# Fitting an antibody to a Photobacterium gamma-glutamylcyclotransferase family protein

The surface this antibody covered was mostly strands and loops, where exposed leucine, valine and tryptophan side chains lay among charged residues and histidines. It belonged to a gamma-glutamylcyclotransferase family protein from Photobacterium.

Target sequence: MELVFVYGTLRRGESNHALLQHAKCLGEAVVSSGYVLHDLGPYPGVIVDKHSQAPLHGEVYQVDSETFAALDRLEEYPTGYDRELVVTPYGAAWLYVYLHSVTHAPVISNGDWCRR

Starting antibody Fv: VH: EVQLQESGPSLVKPSQTLSLTCSVTGDSITAGYWSWIRKFPGNKLEYMGYIYYNGRADYHPSLKSRISITRDTSKNQYYLQLNSVTTEDTATYYCARGRGSYWGQGTSVTVSS VL: DIVLTQSPATLSVTPGDSVSLSCRASQSIDLFLHWYQQKSHESPRLLIKYVRELFSGIPSRFSGSGSGTDFTLSINSVETEDFGMYFCQQVYNDPYTFGGGTKLEIK

A model of the two together, with the target as the first chain:
């Protein structure tokens, strides 16, 4: 079992949430620094920026190996998104970071895909 | 697939500036962040610095006074410039994606008079 | 800077042996440790992320364990292509630093 921090279309009420329909939600969390959330249109992407103090809002799920493989497939790991480990109140959780250009993608300054 | 290739001189004289180019194919250098890492004789690796998606760079504190990492997004290239080199800068220089998920082939640089 | 100390410096083994390589950090780095392999005349390649997560394409005979300050890379049944240098890297704080390496060589 692994923990995954989701910040975009996998969140409750979002278009890909069904991939987590059998996963235990541990709750909401905020990653307080190190990342910038971008609006890619149909989905978001997160970019590493160690100087960022912007929050990143999300939800933490406990996933089995089958679900984790489905998430990797959705994110096209390791070529579409990479995985990084982040500390959350529920433990260390995997975060998908976008691997392609965000040059023309607006920043979601409040760090919350669901309230963009 | 992402590929990185270093290019530049193999010999540089002391006190001169070492300039290296990393050519990237398979993805844009405006995606994620990109690093320079060097390996000294004796197998010591040093993470020199990196350049972010927006062009900001961070440097190892010991190099900060003489290092510059820049880019040209139209060529999909990023650059290392190391000023005032000494023989202690003799190393194999690598460009790499992020913290080291993909590496170039490396280029051997000797600093000698 | 966070210092990573790898031991042993050299490990001589016969193909088929199982081995463990040690990396010790000068302060806690939680799970923020990566392992790299560098074969002769090749560039380093990422083996393991965050102590135990195998990177894409890495054989399952490689595994990692540890947390905090003490970390281990294990190779179950060493193959001839596994000989070379192994480096740990901390990704906890800037500047990111590497261990001094362990040379895995044929006995």
């Amino acid at each position: 079992m692994e923990l995954v921090f989701v910040y975009g279309t996998l969140r409750r009420g979002e278009s890909n949430h069904a991939l987590l329909q059998h996963a235990k939600c541990l709750g909401e969390a905020v990653v307080s620094s190190g990342y910038v959330l971008h609006d890619l249109g149909p989905y978001p992407g997160v970019i590493v920026d160690k100087h960022s103090q912007a929050p990143l809002h999300g939800e933490v799920y406990q996933v089995d190996s089958e679900t984790f493989a489905a998430l990797d497939r959705l994110e096209e790991y390791p070529t579409g998104y990479d995985r990084e480990l982040v500390v959350t109140p529920y433990g260390a959780a995997w975060l998908y970071v976008y691997l392609h250009s965000v040059t023309h993608a607006p920043v979601i300054s409040n760090g919350d895909w669901c309230r963009r | 697939e992402v590929q990185l290739q270093e290019s530049g001189p193999s010999l540089v004289k002391p006190s001169q500036t070492l300039s290296l180019t990393c050519s990237v194919t398979g993805d844009s250098i405006t995606a994620g962040y990109w690093s320079w890492i060097r390996k000294f004789p004796g197998n010591k690796l040093e993470y020199m610095g990196y350049i972010y998606y927006n062009g900001r760079a961070d440097y190892h504190p010991s190099l900060k006074s003489r290092i510059s990492i820049t880019r040209d997004t139209s060529k999909n290239q990023y650059y290392l410039q190391l000023n005032s080199v000494t023989t202690e800068d003799t190393a194999t220089y690598y460009c790499a994606r992020g913290r080291g998920s993909y590496w170039g082939q490396g280029t051997s640089v000797t600093v000698s008079s | 800077d966070i210092v990573l100390t790898q031991s042993p410096a050299t490990l001589s083994v016969t193909p088929g042996d199982s081995v463990s390589l040690s990396c010790r950090a000068s302060q806690s780095i939680d799970l923020f440790l990566h392992w790299y392999q560098q074969k002769s005349h090749e560039s380093p390649r990422l083996l393991i992320k965050y102590v135990r997560e195998l990177f894409s394409g890495i054989p399952s005979r490689f595994s990692g364990s540890g947390s905090g300050t003490d970390f281990t890379l294990s190779i179950n049944s060493v193959e001839t292509e596994d000989f070379g240098m192994y480096f740990c890297q901390q990704v906890y704080n800037d500047p990111y630093t590497f261990g001094g390496g362990t040379k895995l060589e044929i006995k």

The structures and binding changes described here were all predicted by computer, not measured. Numbering runs sequentially along each chain, and antibody residues are marked heavy or light. Each mutant was built on and compared with the reference, meaning the best design so far.

## 1. Heavy D27Y + light Y96F

When introduced into the starting antibody, heavy D27Y + light Y96F severely impaired predicted binding. Heavy Asp27 in CDR-H1 had hydrogen-bonded to target His100, while light Tyr96 in CDR-L3 had lain against target Lys50 and hydrogen-bonded to it. Removing the carboxylate or the hydroxyl could have cost a bond, but the mutant could not be placed reliably, and neither change could be singled out.

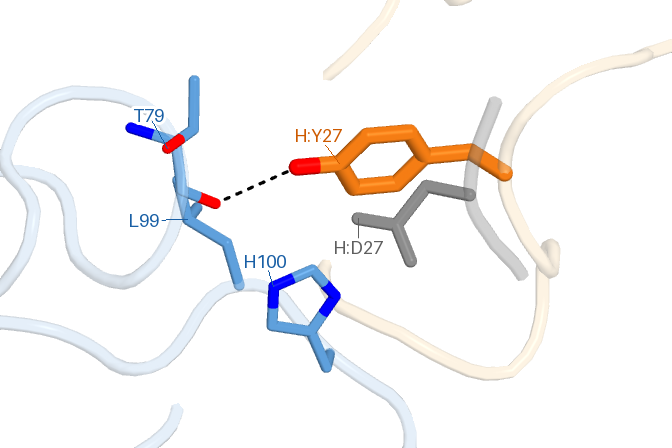
Heavy D27Y, with the old side chain in gray, the new one in orange, and target Thr79, Leu99 and His100 in blue. Here and below, any dashes link polar atoms that lie close in one sampled model; a bond that most other predictions lack is treated as absent in the text.

## 2. Heavy D58H

Once heavy D58H was made, the modelled interaction was badly undermined. Heavy Asp58 in CDR-H2 had rested against target His51 and formed a hydrogen bond with it. No dependable structure emerged, but a compact carboxylate plausibly suited that histidine better than another imidazole ring did.

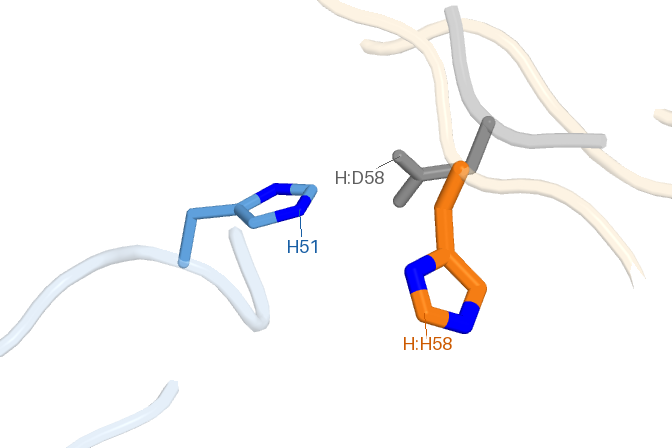
Heavy D58H beside target His51.

## 3. Heavy S101N + light S56I

The predicted affinity conferred by heavy S101N + light S56I exceeded that of the reference. Heavy Ser101 in CDR-H3 had lacked a steady partner, whereas the longer asparagine hydrogen-bonded to target Asp82. In CDR-L2, light Ile56 sat against target Pro78 as the serine had, offering that ring a more hydrophobic neighbor. Either change could have supplied the gain, and both were carried forward.

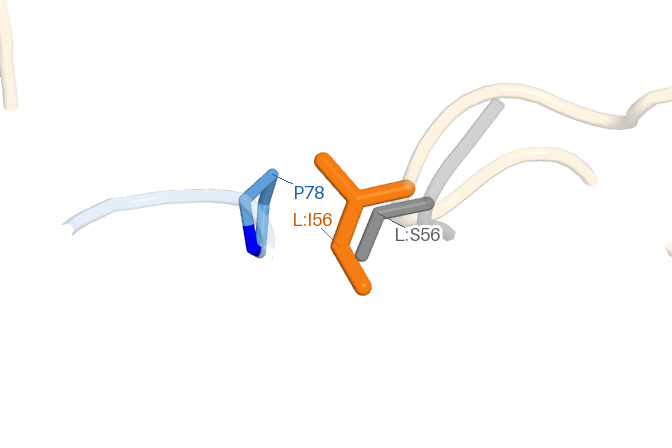
Light S56I beside target Pro78.

## 4. Light E53Y

The light E53Y mutant looked, in the prediction, like a far worse binder than the new reference. Light Glu53 in CDR-L2 had formed a salt bridge with target Arg83 and leaned on target Trp94. Tyrosine kept the tryptophan contact and added packing and a hydrogen bond with target Glu2, which apparently did not repay the lost charge pair.

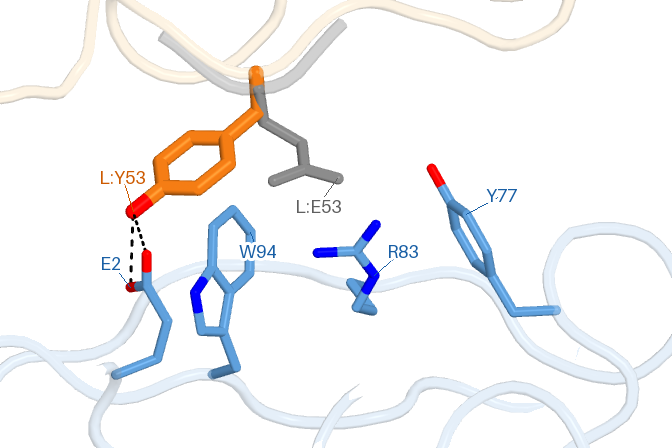
Light E53Y among target Glu2, Tyr77, Arg83 and Trp94.

## 5. Light E53V

Placed in the reference, light E53V sharply impaired computed binding. Valine still touched target Trp94 but had no charge to offer target Arg83. An aromatic and a small branched replacement had now both fared poorly, pointing to the salt bridge as this position's main contribution.

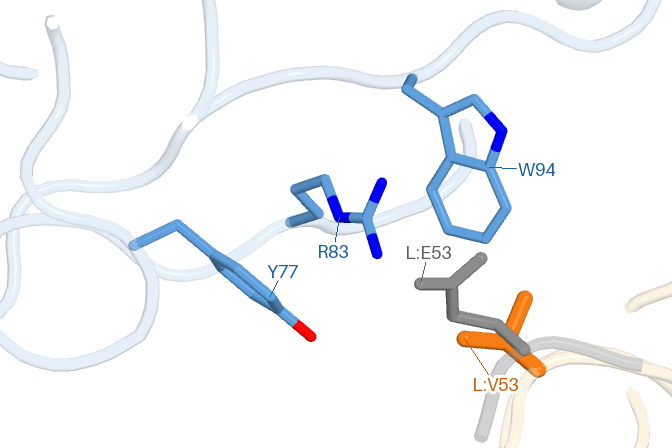
Light E53V with target Tyr77, Arg83 and Trp94.

## 6. Heavy Y53R + light I56L

With heavy Y53R + light I56L in place, the predicted interaction was greatly weakened. Heavy Tyr53 in CDR-H2 had nestled against target Ile47, Asp49 and Val102, hydrogen-bonding to the aspartate, and light Ile56 had covered target Pro78. Arginine may have been a poor substitute for a ring on that partly hydrophobic patch. However, the new arrangement was uncertain, and the leucine's effect could not be separated.

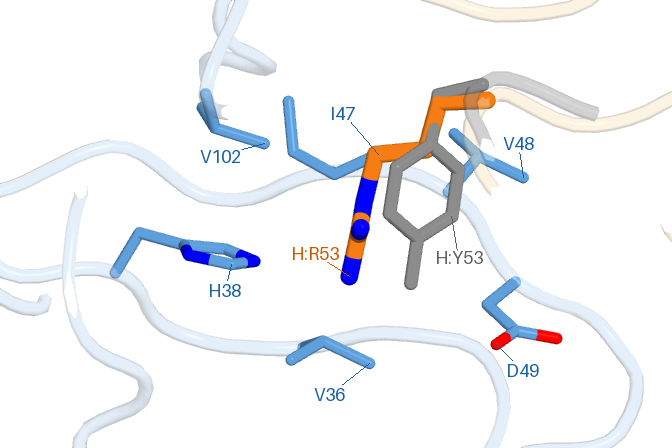
Heavy Y53R among target Val36, His38, Ile47, Val48, Asp49 and Val102.

## 7. Light Y50S

The affinity expected from light Y50S trailed far behind that of the reference. Light Tyr50 in CDR-L2 had spread across the target's strand residues Glu84, Leu85 and Trp94. Serine reached only the leucine and tryptophan, and probably could not reproduce the fit of the broad tyrosine ring.

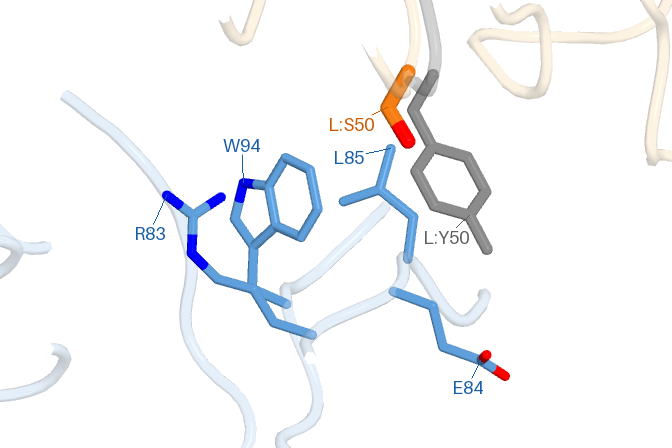
Light Y50S with target Arg83, Glu84, Leu85 and Trp94.

## 8. Light K49L

The light K49L mutant was modelled as a worse binder than the reference. Light Lys49, a framework residue, had made a salt bridge to target Asp82 and a hydrogen bond to the backbone of target Arg83. Leucine could make neither and only grazed target Tyr77. Heavy Arg99 picked up a salt bridge to the same aspartate, evidently without making up the loss.

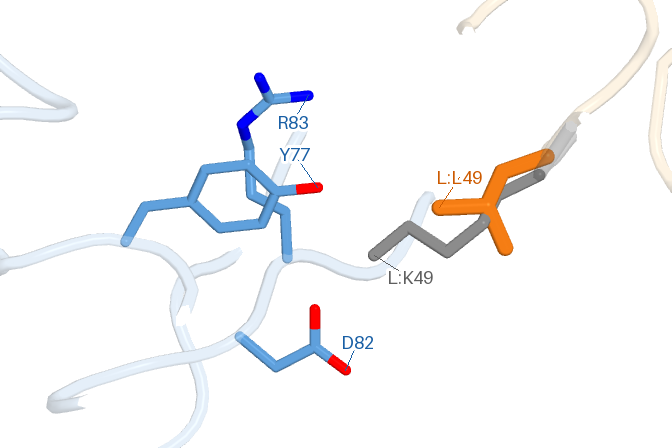
Light K49L with target Tyr77, Asp82 and Arg83.

## 9. Heavy A31G

Introducing heavy A31G improved predicted binding, and the change joined the reference. Heavy Ala31 in CDR-H1 had pressed against target His100, while glycine just brushed target Leu99, His100 and Ser101. Elsewhere, heavy Asp27 regained the hydrogen bond to target His100 seen in the starting design, and light Glu53 added packing against target Arg83. Losing the methyl group, or gaining backbone freedom, may have let the antibody settle more comfortably against this target loop.

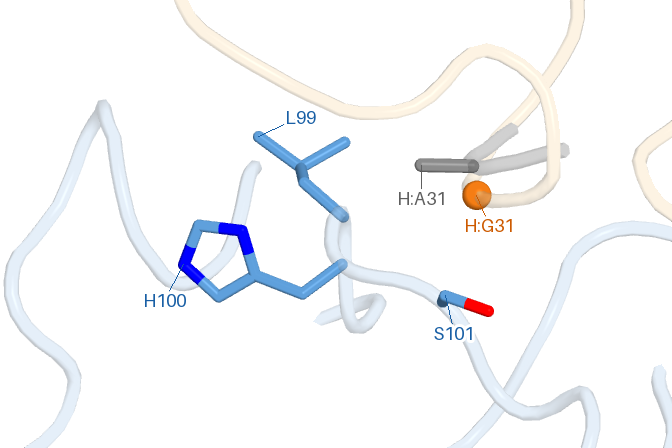
Heavy A31G beside target Leu99, His100 and Ser101.

## 10. Heavy D58T

After heavy D58T was made, the computed interaction weakened. Threonine kept a hydrogen bond to target His51 but lost the aspartate's packing against it. Heavy Tyr52 gained contact with that histidine, and heavy Tyr53 lost its hydrogen bond to target Asp49. Together with heavy D58H, this suggested that aspartate's shape or charge mattered beyond simple hydrogen bonding.

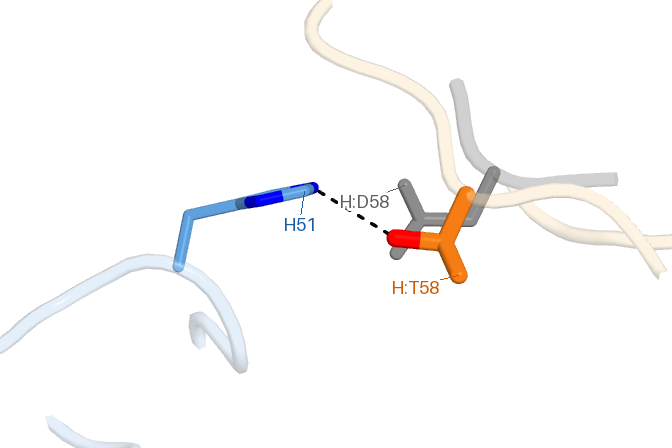
Heavy D58T beside target His51.

## 11. Light R52K

The predicted affinity with light R52K roughly equalled that of the reference, which kept its arginine. Light Arg52 in CDR-L2 had formed a salt bridge with target Glu2, which the shorter lysine scarcely reached. Light Glu53 also lost its packing against target Arg83. The bridge to target Glu2 therefore seemed dispensable, at least with a positive charge still nearby.

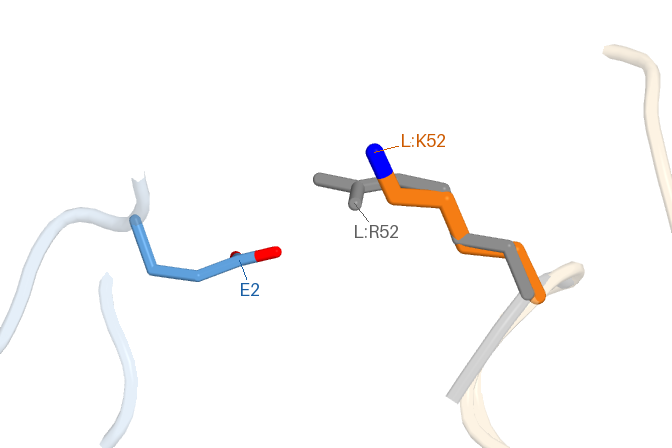
Light R52K beside target Glu2.

## 12. Heavy G31E + light Y96A

The heavy G31E + light Y96A mutant was predicted to be a much poorer binder than the reference. Glutamate added bulk and charge where heavy Gly31 had skimmed the loop around target His100. Alanine removed the ring and hydroxyl with which light Tyr96 had held target Lys50. Both were plausible liabilities, but there was no trustworthy structure to show what happened.

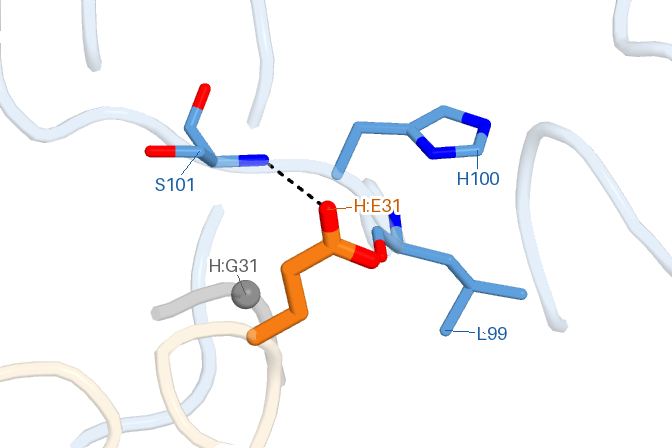
Heavy G31E beside target Leu99, His100 and Ser101.

## 13. Light Y50H

When put into the reference, light Y50H greatly impaired modelled binding. Like tyrosine, histidine contacted target Glu84, Leu85 and Trp94, and it added a hydrogen bond to the leucine's backbone. Light Glu53 even gained a hydrogen bond to target Tyr77 and shed an unfavorable approach to target Glu2. These contacts did not explain the result, though tyrosine's larger, less polar ring may simply have fitted better than either histidine or serine.

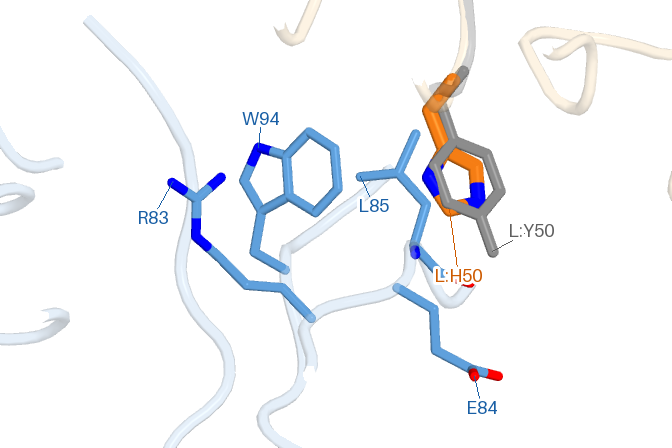
Light Y50H with target Arg83, Glu84, Leu85 and Trp94.

## 14. Heavy G31T

Once heavy G31T was made, the predicted interaction was severely undermined. The glycine had lain lightly against target Leu99, His100 and Ser101, while the threonine mutant had no reliable binding geometry. Since even alanine had done less well than glycine, a branched side chain probably crowded the site or strained the antibody loop.

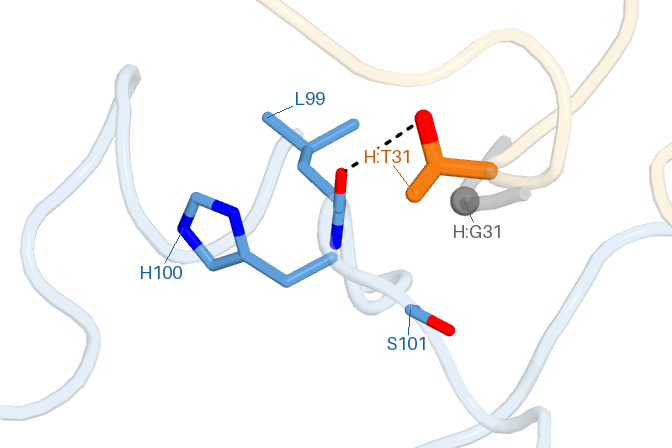
Heavy G31T beside target Leu99, His100 and Ser101.

## 15. Heavy T30S + heavy G31Y

The computed affinity of heavy T30S + heavy G31Y fell far short of the reference's. Heavy Thr30 had hydrogen-bonded to target Ser101, as serine could in principle also do. Tyrosine put a large ring where glycine had skirted the same target loop. That made it the likelier culprit, although neither change was tested alone and the new contacts remained unresolved.

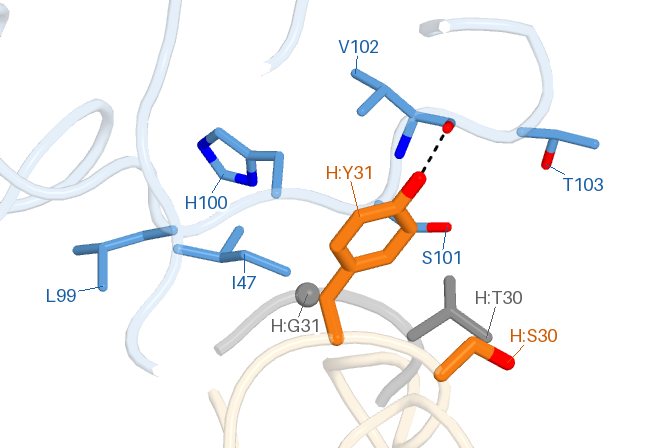
Heavy T30S + heavy G31Y with target Ile47, Leu99, His100, Ser101, Val102 and Thr103.

## What this target wanted

The best design was mutant 9, which carried heavy A31G + heavy S101N + light S56I and was predicted to bind far better than the starting antibody.

Final sequence: VH: EVQLQESGPSLVKPSQTLSLTCSVTGDSITGGYWSWIRKFPGNKLEYMGYIYYNGRADYHPSLKSRISITRDTSKNQYYLQLNSVTTEDTATYYCARGRGNYWGQGTSVTVSS VL: DIVLTQSPATLSVTPGDSVSLSCRASQSIDLFLHWYQQKSHESPRLLIKYVRELFIGIPSRFSGSGSGTDFTLSINSVETEDFGMYFCQQVYNDPYTFGGGTKLEIK

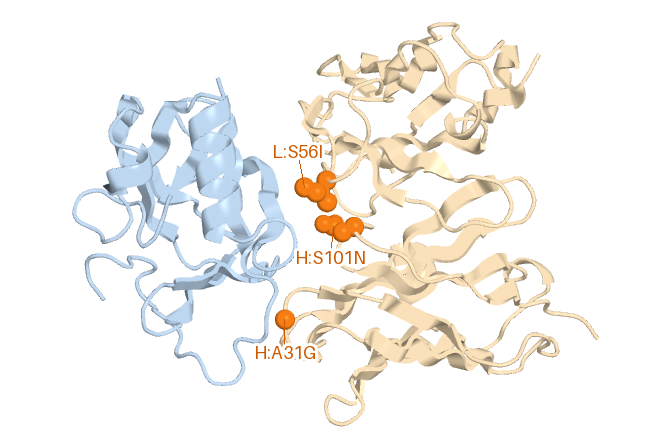
The final complex, with the target in pale blue, the antibody in pale orange, and heavy A31G + heavy S101N + light S56I as orange spheres.

Along the target's strands, the predictions favored complementary charges beside an aromatic ring: light Lys49 for target Asp82, light Glu53 for target Arg83, and light Tyr50 across target Glu84, Leu85 and Trp94. They also favored, as a pair, the amide of heavy Asn101 at target Asp82 and hydrophobic light Ile56 on target Pro78. Light position 52 tolerated arginine or lysine.

At the target's loops, they favored aspartate at heavy 58, facing target His51, and glycine at heavy 31, beside target His100. Heavy Asp27, heavy Tyr53 and light Tyr96 looked worth keeping, although each was changed only in a double mutant. Heavy Arg99 paired with target Glu84, and heavy Tyr50 and light Asp94 held target Lys50, but these were never varied.

The predictions argued against neutralizing light 49 or 53, shrinking light Tyr50, replacing heavy Asp58, or adding bulk at heavy 31.